Reading a nanobody interface on a phosphopantetheinyl transferase

The target is a Chloroflexota protein of the 4'-phosphopantetheinyl transferase superfamily, and the sequence used here may be a single domain of it. The site spans helices, strands and loops, with a hydrophobic patch among many charged side chains. The binder is a nanobody of 126 residues. Every structure and binding effect described here is a computational prediction, with no measurement behind it.

Target sequence: MSHWQVDLYIGHYSELYKRQDELSILLSEDEKARAARFISDAVRDRFIIGRGFLRKTLARYTQTPIRFIYGVRNKPYVKGVSFNLSHSQDVLLLAVTRGEVALGVDVEAIRPMKEMETVARDNFSDWEYQQWSTLPQSTRTKAFYTCWTRKEAYIKAVGDGFALPLDAFDVSVLPDDDPPDILRADGDDPHRWRLYHLEPEAGYVGALCIAGEAEISVPFD

Starting nanobody: EVQLVESGGGLVQPGGSLRLSCAASGRLDYVNIMAWFRQAPGQEREFVAGIRVDDGDTLYADSVRGRFTNSRDNSKNTLYLQMNSLRAEDTAVYYCAARLMGSNLGRTRPKYYQYWGQGTLVTVSS

The predicted pose of the binder on its target:
Amino acid sequence: MSHWQVDLYIGHYSELYKRQDELSILLSEDEKARAARFISDAVRDRFIIGRGFLRKTLARYTQTPIRFIYGVRNKPYVKGVSFNLSHSQDVLLLAVTRGEVALGVDVEAIRPMKEMETVARDNFSDWEYQQWSTLPQSTRTKAFYTCWTRKEAYIKAVGDGFALPLDAFDVSVLPDDDPPDILRADGDDPHRWRLYHLEPEAGYVGALCIAGEAEISVPFD
Amino acid sequence: EVQLVESGGGLVQPGGSLRLSCAASGRLDYVNIMAWFRQAPGQEREFVAGIRVDDGDTLYADSVRGRFTNSRDNSKNTLYLQMNSLRAEDTAVYYCAARLMGSNLGRTRPKYYQYWGQGTLVTVSS
Repeated sequence: MSHWQVDLYIGHYSELYKRQDELSILLSEDEKARAARFISDAVRDRFIIGRGFLRKTLARYTQTPIRFIYGVRNKPYVKGVSFNLSHSQDVLLLAVTRGEVALGVDVEAIRPMKEMETVARDNFSDWEYQQWSTLPQSTRTKAFYTCWTRKEAYIKAVGDGFALPLDAFDVSVLPDDDPPDILRADGDDPHRWRLYHLEPEAGYVGALCIAGEAEISVPFD
Repeated sequence: EVQLVESGGGLVQPGGSLRLSCAASGRLDYVNIMAWFRQAPGQEREFVAGIRVDDGDTLYADSVRGRFTNSRDNSKNTLYLQMNSLRAEDTAVYYCAARLMGSNLGRTRPKYYQYWGQGTLVTVSS
């Protein structure tokens, strides 16, 4: 199995917003045009911040100005650099590695949600839901977001341009799984993937899924 | 606890335009995708357009791409569907839907959406 040096970058919209003009300059003309089409100032600003954060970070890995090649579902691609961005609430989480590898990252703020059981039923496999729904209530909320982020990381790593059915695979559900794993995957070999549990900051959980083994680092900025 | 109310449906001639609105209220902080679905008589409910709340990214069904525009006014929690170049096959009841948590626009089956409006009828007829 291939080994990868995966760098994790954590950003905060509230901090990055203060430098929005700086980040805005980094956007390409097509991205500026896309930003201009948003009706909502808040949505436009978050798009600018997210894309600026991405471009500023990727500048450490490749030549500027960065020219994205867009594949299925407008997922941006840069030759020789693999990356994936996720955000939840104030947090942006970006995974980057040099080279070409399938990877996905996801992050979620842990917070109560009245509809949690309905969302779990609609999005988890039958097996995942059974595992989750039998947990003690004190652990159920964190396990929900743990399972969710593991599923999303896998989906993103696979490259979900054809909306991979959410009941076509099982991930391990518990935060304490060591290691976390993809337990079943219809039409795929689950053993080609590694799944990593992430806690990027207090009150958040996340996951990284990669086709290989990762040495994960958080570069100091 | 999310309420969705559609408006703007009506009778229009082929080639015409309509703008649908969906007013969202209640607890919206975990609504990640808002979408339009439609259902013609005797047909299953089908995805029309979706928009991701956080970054405004959009997805359109092939049958409407280039003719319909999905947009959202975050300040009013209102989703819009601008429908241009309307055709007889666009005749349907149009539903607004909200998906909690999920941010993959490509998950277009109705089962992934937790909240639904009552629908607004669009009739395209000469």

Residues are numbered sequentially along each chain, not by an antibody scheme. At the start, the nanobody's third binding loop, CDR3, supplies most of the interface. Its Met101 nestles among the target's Glu108, Met113, Val119, Phe144, Tyr145 and Trp148. CDR1 meets the target around Arg111, and CDR2 lies against the target's His87. Each design is made from, and compared with, the best so far, called the working design.

The first design swaps glycine 102 to leucine and serine 103 to arginine, both in CDR3. These substitutions are predicted to reduce affinity greatly. The small original residues only graze the target, whereas Leu102 presses against its Trp148 and Leu166, and Arg103 forms a salt bridge with its Glu108. However, the binder's Arg99 loses a hydrogen bond to the target's Asn123. The added bulk may disturb the loop's fit despite the new contacts.

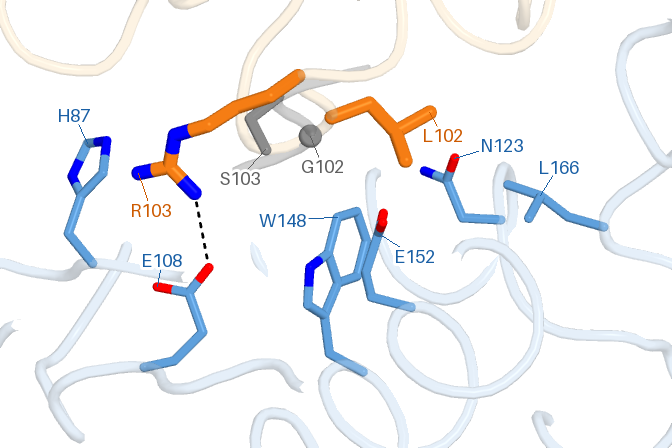
Glycine 102 to leucine and serine 103 to arginine, with old side chains in gray, new ones in orange, and target residues including Glu108, Trp148 and Leu166 in blue. The close-ups each come from a single predicted structure, whose polar contacts are dashed; a bond that most other predictions lack is treated as absent in the text.

With aspartate 54 to isoleucine in CDR2 and tyrosine 112 to histidine in CDR3, the interface is expected to become weaker. Ile54 keeps contact with the target's His87 and adds Arg46, but His112 scarcely reaches the target's Leu166, where the tyrosine rests. Hydrogen bonds to the target's Asp122 and Asn123 also disappear, suggesting that CDR3 loses more than CDR2 gains.

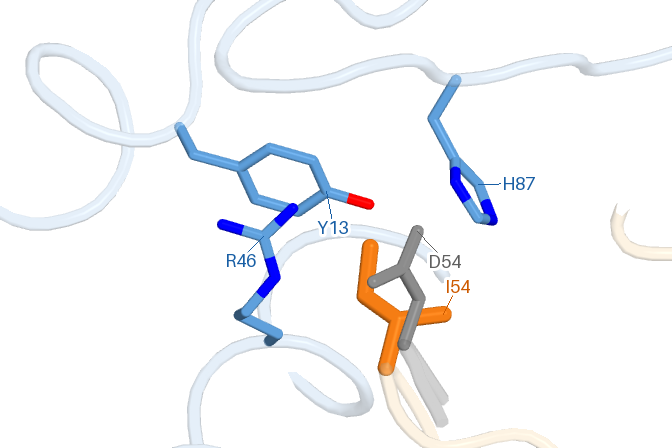
Aspartate 54 to isoleucine, beside the target's Tyr13, Arg46 and His87.

After glycine 56 to lysine in CDR2 and tyrosine 112 to isoleucine, predicted affinity stands far below that of the working design. Lys56 settles against the target's Phe38, while Ile112 trades the target's Leu166 for Asn123. The binder also loses Arg99's hydrogen bond and the salt bridge from Asp29 to the target's Arg111. Either swap could be responsible.

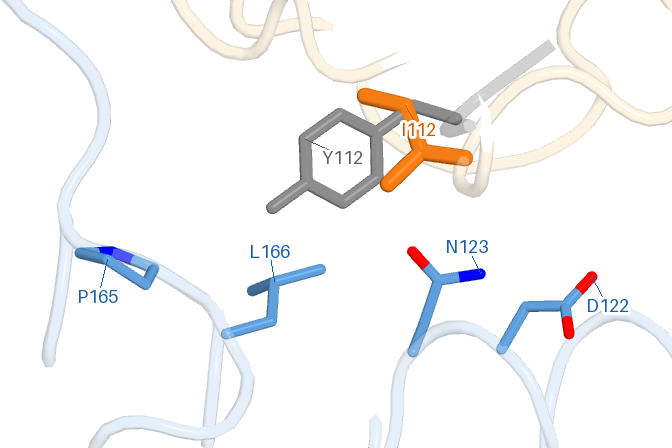
Tyrosine 112 to isoleucine, near the target's Asn123, Pro165 and Leu166.

Swapping methionine 101 to lysine and serine 103 to tyrosine sharply reduces predicted affinity. The nanobody cannot be placed reliably on the target, so there are no new contacts to read. A plausible cause is that lysine brings a charge into methionine's largely hydrophobic pocket, where shedding water is costly, though the tyrosine may contribute.

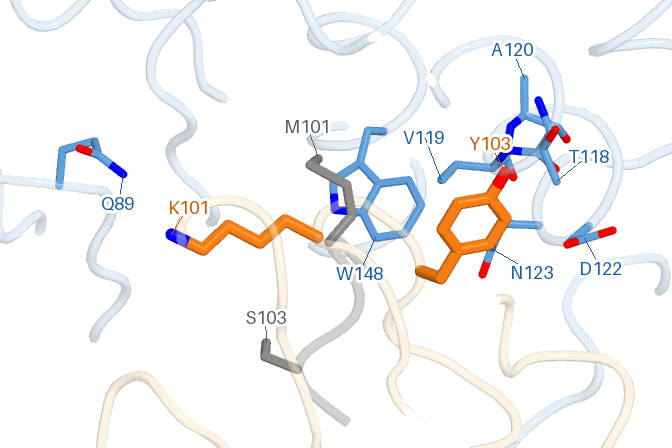
Methionine 101 to lysine and serine 103 to tyrosine, laid onto the earlier pose near the target's Val119, Asn123 and Trp148.

Under asparagine 104 to arginine and tyrosine 115 to asparagine, both in CDR3, the modelled interface becomes weaker. Arg104 makes fuller contact with the target's Ile155. Tyr115, however, both lies against and hydrogen-bonds to the target's Glu115, and the shorter asparagine holds no lasting contact. That loss probably outweighs the gain.

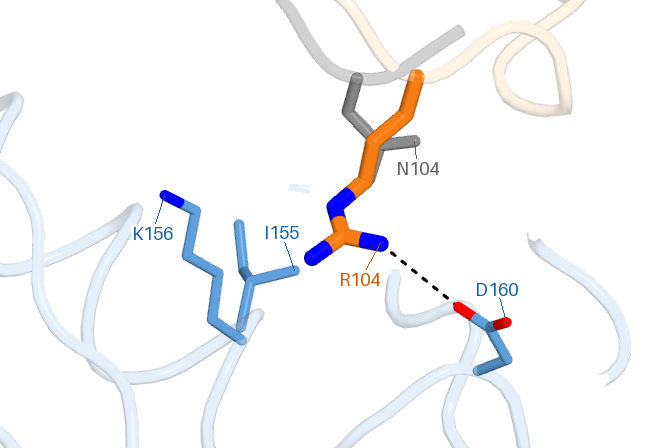
Asparagine 104 to arginine, with the target's Ile155, Lys156 and Asp160.

The next design combines aspartate 54 to asparagine with tyrosine 115 to valine, and its computed affinity falls below the working design's. Asn54 still meets the target's His87, but Val115 lets go of the target's Glu115. Elsewhere, CDR3 gains contacts with the target's Glu152, Ile155 and Phe162, while the binder's Arg107 leaves the target's Leu164 and Leu166. Losing the tyrosine is again a likely cost.

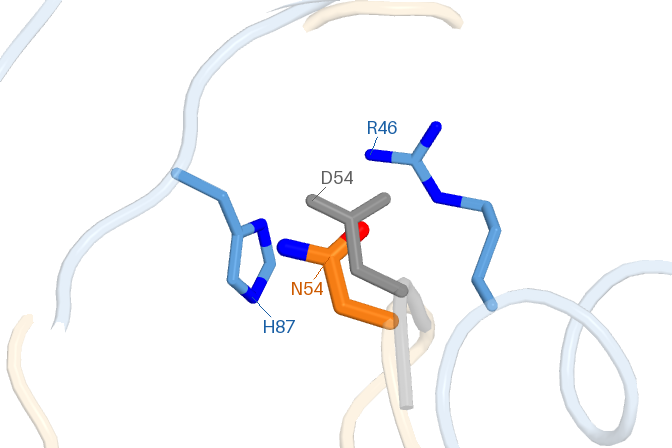
Aspartate 54 to asparagine, beside the target's Arg46 and His87.

The swaps aspartate 54 to tryptophan and tyrosine 115 to lysine are predicted to cut affinity severely. Trp54 stays on the target's His87, and Lys115 forms a salt bridge with the target's Glu115. Yet the binder's Arg107 again disengages, and its framework residue Glu1 loses a salt bridge to the target's Lys114. A complementary charge at position 115 is not enough in this pairing.

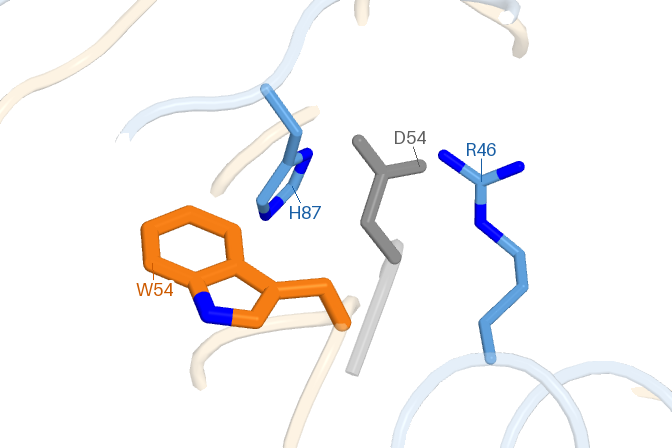
Aspartate 54 to tryptophan, with the target's Arg46 and His87.

With aspartate 55 to isoleucine in CDR2 and tyrosine 112 to arginine, the interface is expected to weaken. Where Asp55 only brushes the target, Ile55 leans on its Arg46 and His87, and Arg112 retains contact with its Leu166. But the binder's Leu100 leaves the target's Val119, and the binder's Gln114 loses its hydrogen bond to the target's Asp122. A looser hold on that helix may explain the decline.

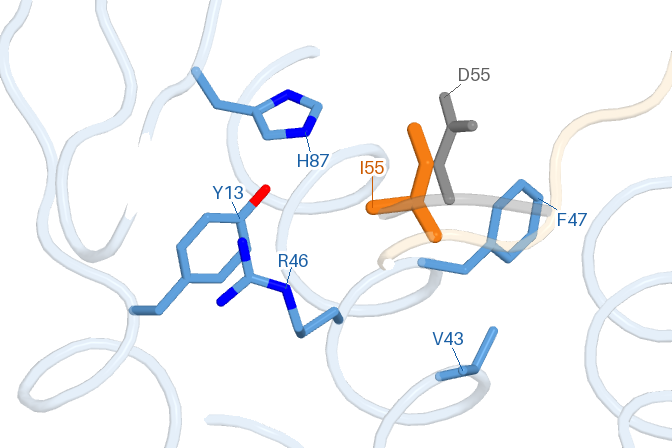
Aspartate 55 to isoleucine, among the target's Val43, Arg46, Phe47 and His87.

After serine 103 to tryptophan and lysine 111 to tyrosine in CDR3, predicted affinity stands about level with the working design's. Both positions go from marginal to close contact: Trp103 with the target's His87 and Ser88, and Tyr111 with its Leu166, including a backbone hydrogen bond. The pose shifts, costing the binder contacts from Asp29, Tyr30 and Arg99. Gains and losses seem to cancel, and the swaps are not kept.

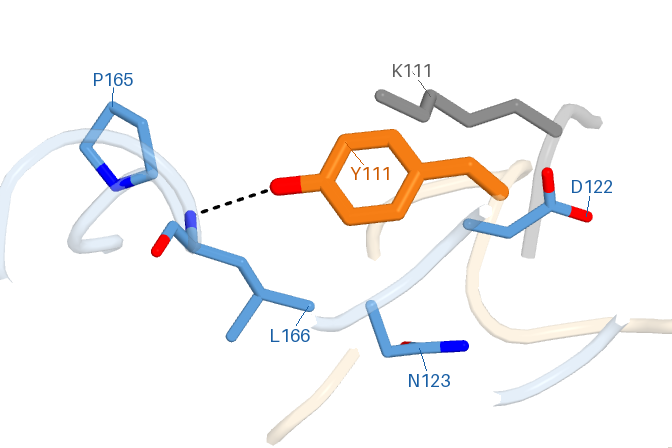
Lysine 111 to tyrosine, near the target's Asp122, Pro165 and Leu166.

Swapping aspartate 29 to threonine in CDR1 and aspartate 57 to glutamine in CDR2 is roughly neutral for predicted affinity. Thr29 gives up the salt bridge to the target's Arg111, and position 57 stays at the fringe of the interface. New links from the binder's Lys111 and Tyr112 to the target's Asp167 and Leu166 backbone may compensate. The starting sequence remains the working design.

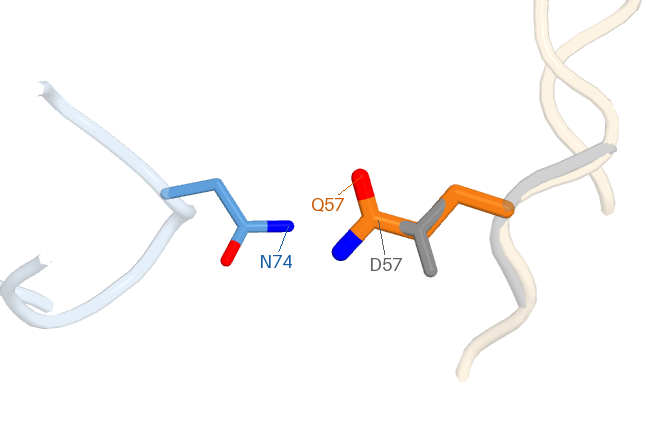
Aspartate 57 to glutamine beside the target's Asn74, with the old binder laid onto the new pose.

Under tyrosine 112 to leucine and tyrosine 115 to valine, the modelled interface becomes much weaker. Leu112 only skims the target's Leu166, Val115 finds no steady partner, and the binder's Arg107 loses its contacts. Hydrophobic character alone apparently cannot replace the reach, flat rings and hydroxyl groups of these tyrosines.

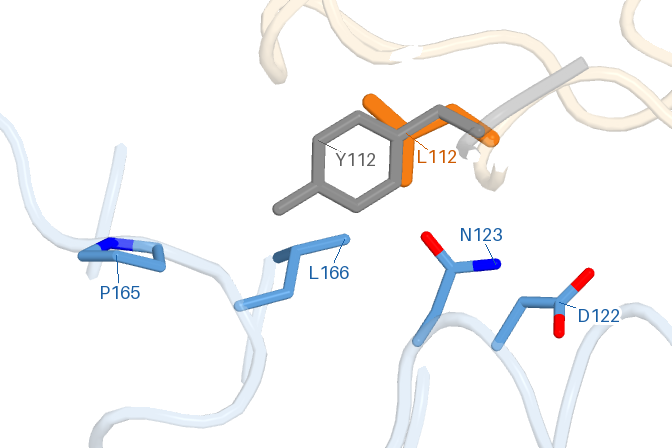
Tyrosine 112 to leucine, with the target's Asp122, Asn123 and Leu166.

After arginine 107 to isoleucine and tyrosine 112 to phenylalanine, both in CDR3, computed affinity lies far below the working design's. Phe112 rests on the target's Pro165 and Leu166. Ile107, though, keeps neither arginine's hydrogen bond to the target's Leu164 backbone nor its contact with Leu166, and the binder's Glu1 and Asp29 lose their salt bridges. The shorter, branched isoleucine and the missing hydroxyl are both possible causes.

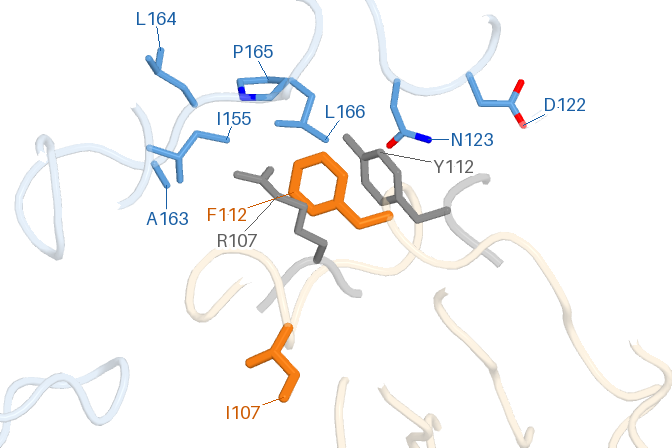
Arginine 107 to isoleucine and tyrosine 112 to phenylalanine, around the target's Leu164, Pro165 and Leu166.

The swaps tyrosine 30 to phenylalanine in CDR1 and glycine 56 to aspartate in CDR2 are predicted to enhance affinity. Phe30 keeps tyrosine's contacts with the target's Arg111 and Met113 and adds Pro112. Asp56 lies against the target's Phe38, which glycine hardly reaches. Closer packing may be the benefit, even though the binder's Arg27 now sits near the like charge of the target's Arg111. Lys56 also reaches Phe38 in an earlier, weaker-scoring design, so that contact guarantees nothing. Both swaps enter the working design.

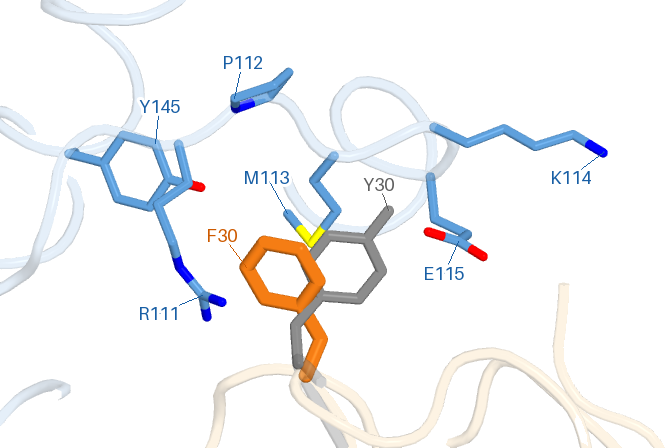
Tyrosine 30 to phenylalanine, beside the target's Arg111, Pro112 and Met113.

With glycine 106 to alanine and arginine 107 to glutamine in CDR3, the interface is expected to become stronger. Glycine only brushes the target's Phe162, whereas alanine rests against its Arg73 and may also stiffen the loop. Gln107 gives up the backbone hydrogen bond but, unlike isoleucine, stays on the target's Leu166, suggesting that this packing matters more. The binder's Arg109 also gains a salt bridge to the target's Asp167. Both swaps are carried forward.

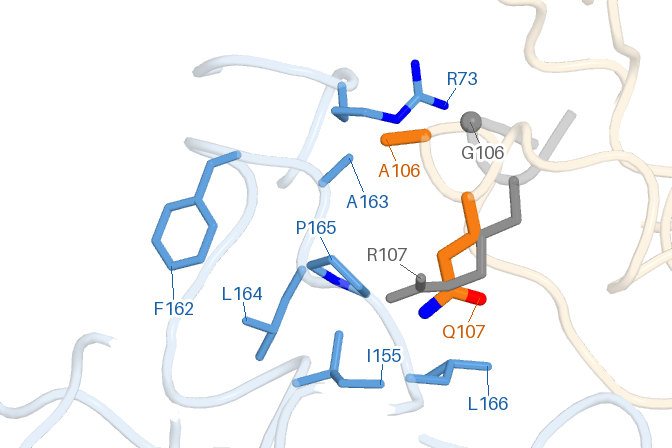
Glycine 106 to alanine and arginine 107 to glutamine, with the target's Arg73, Phe162, Leu164 and Leu166.

After arginine 99 to leucine and tyrosine 115 to leucine in CDR3, predicted affinity stands far below that of the updated working design. Leucine side chains cannot make the original hydrogen bonds to the target's Asn123 and Glu115, and neither finds a firm contact instead. The binder's Arg109 salt bridge also goes, as does a hydrogen bond from its Tyr112 to the target's Leu166 backbone. These polar target residues seem poorly served by purely hydrophobic partners.

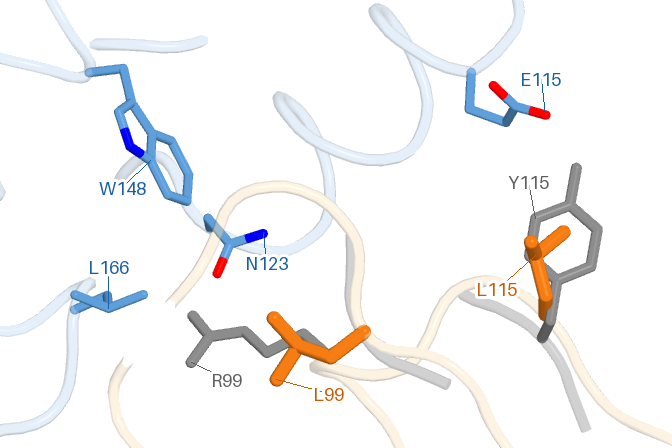
Arginine 99 to leucine and tyrosine 115 to leucine, near the target's Glu115, Asn123 and Trp148.

Swapping phenylalanine 30 to valine in CDR1 and glutamine 114 to histidine in CDR3 reduces predicted affinity. Val30 loses the ring's contacts with the target's Arg111 and Met113, and the neighbouring Asp29 loses its salt bridge. His114 merely grazes the target's Thr118, whereas glutamine lies on its Val119 and hydrogen-bonds to its Asp122. Both swaps remove contacts, so both may contribute.

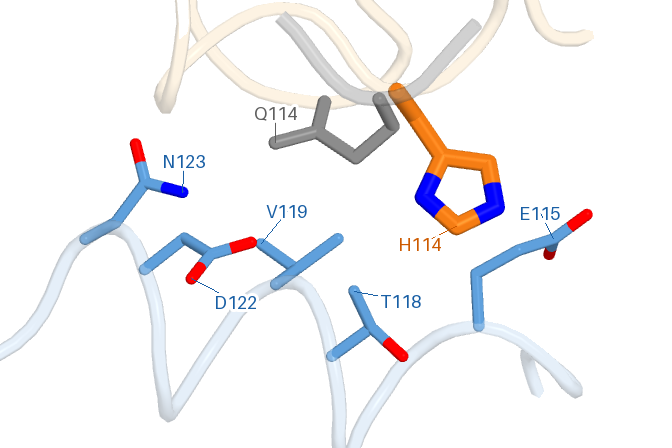
Glutamine 114 to histidine, beside the target's Thr118, Val119 and Asp122.

The best design overall carries tyrosine 30 to phenylalanine, glycine 56 to aspartate, glycine 106 to alanine and arginine 107 to glutamine. It is predicted to bind far better than the start, and its interface is modelled with confidence.

Final nanobody: EVQLVESGGGLVQPGGSLRLSCAASGRLDFVNIMAWFRQAPGQEREFVAGIRVDDDDTLYADSVRGRFTNSRDNSKNTLYLQMNSLRAEDTAVYYCAARLMGSNLAQTRPKYYQYWGQGTLVTVSS

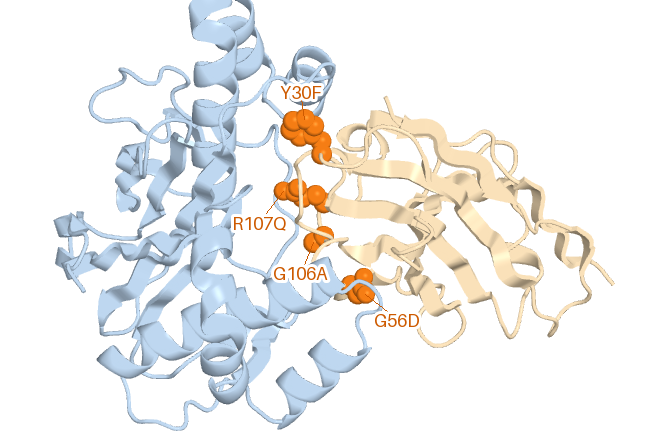
The whole final complex, with the target in pale blue, the binder in pale orange and the side chains that differ from the start as orange spheres.

Because every swap comes paired with another, preferences at single positions are inferences. The predictions favor a hydrophobic centre in CDR3, with the binder's Met101 in the aromatic pocket and Leu100 on the target's Val119. Around it, they favor side chains able to hydrogen-bond: the binder's Arg99, Tyr112, Gln114 and Tyr115, facing the target's Asn123, Leu166, Asp122 and Glu115 respectively. They also favor an aromatic ring at binder position 30, and a small alanine at 106 alongside a glutamine at 107 that still reaches the target's Leu166. An acidic CDR2 appears to suit the site: in the final model, the binder's Asp55 and Asp57 pair with the target's Arg34 and Arg73, and its Asp56 rests on the target's Phe38.

The predictions disfavor a charge at binder position 101, bulk added at 102 and 103 together, and replacement of Tyr112 or Tyr115, since every design lacking either tyrosine fares worse. They give little reward for new contacts gained at the expense of this CDR3 core.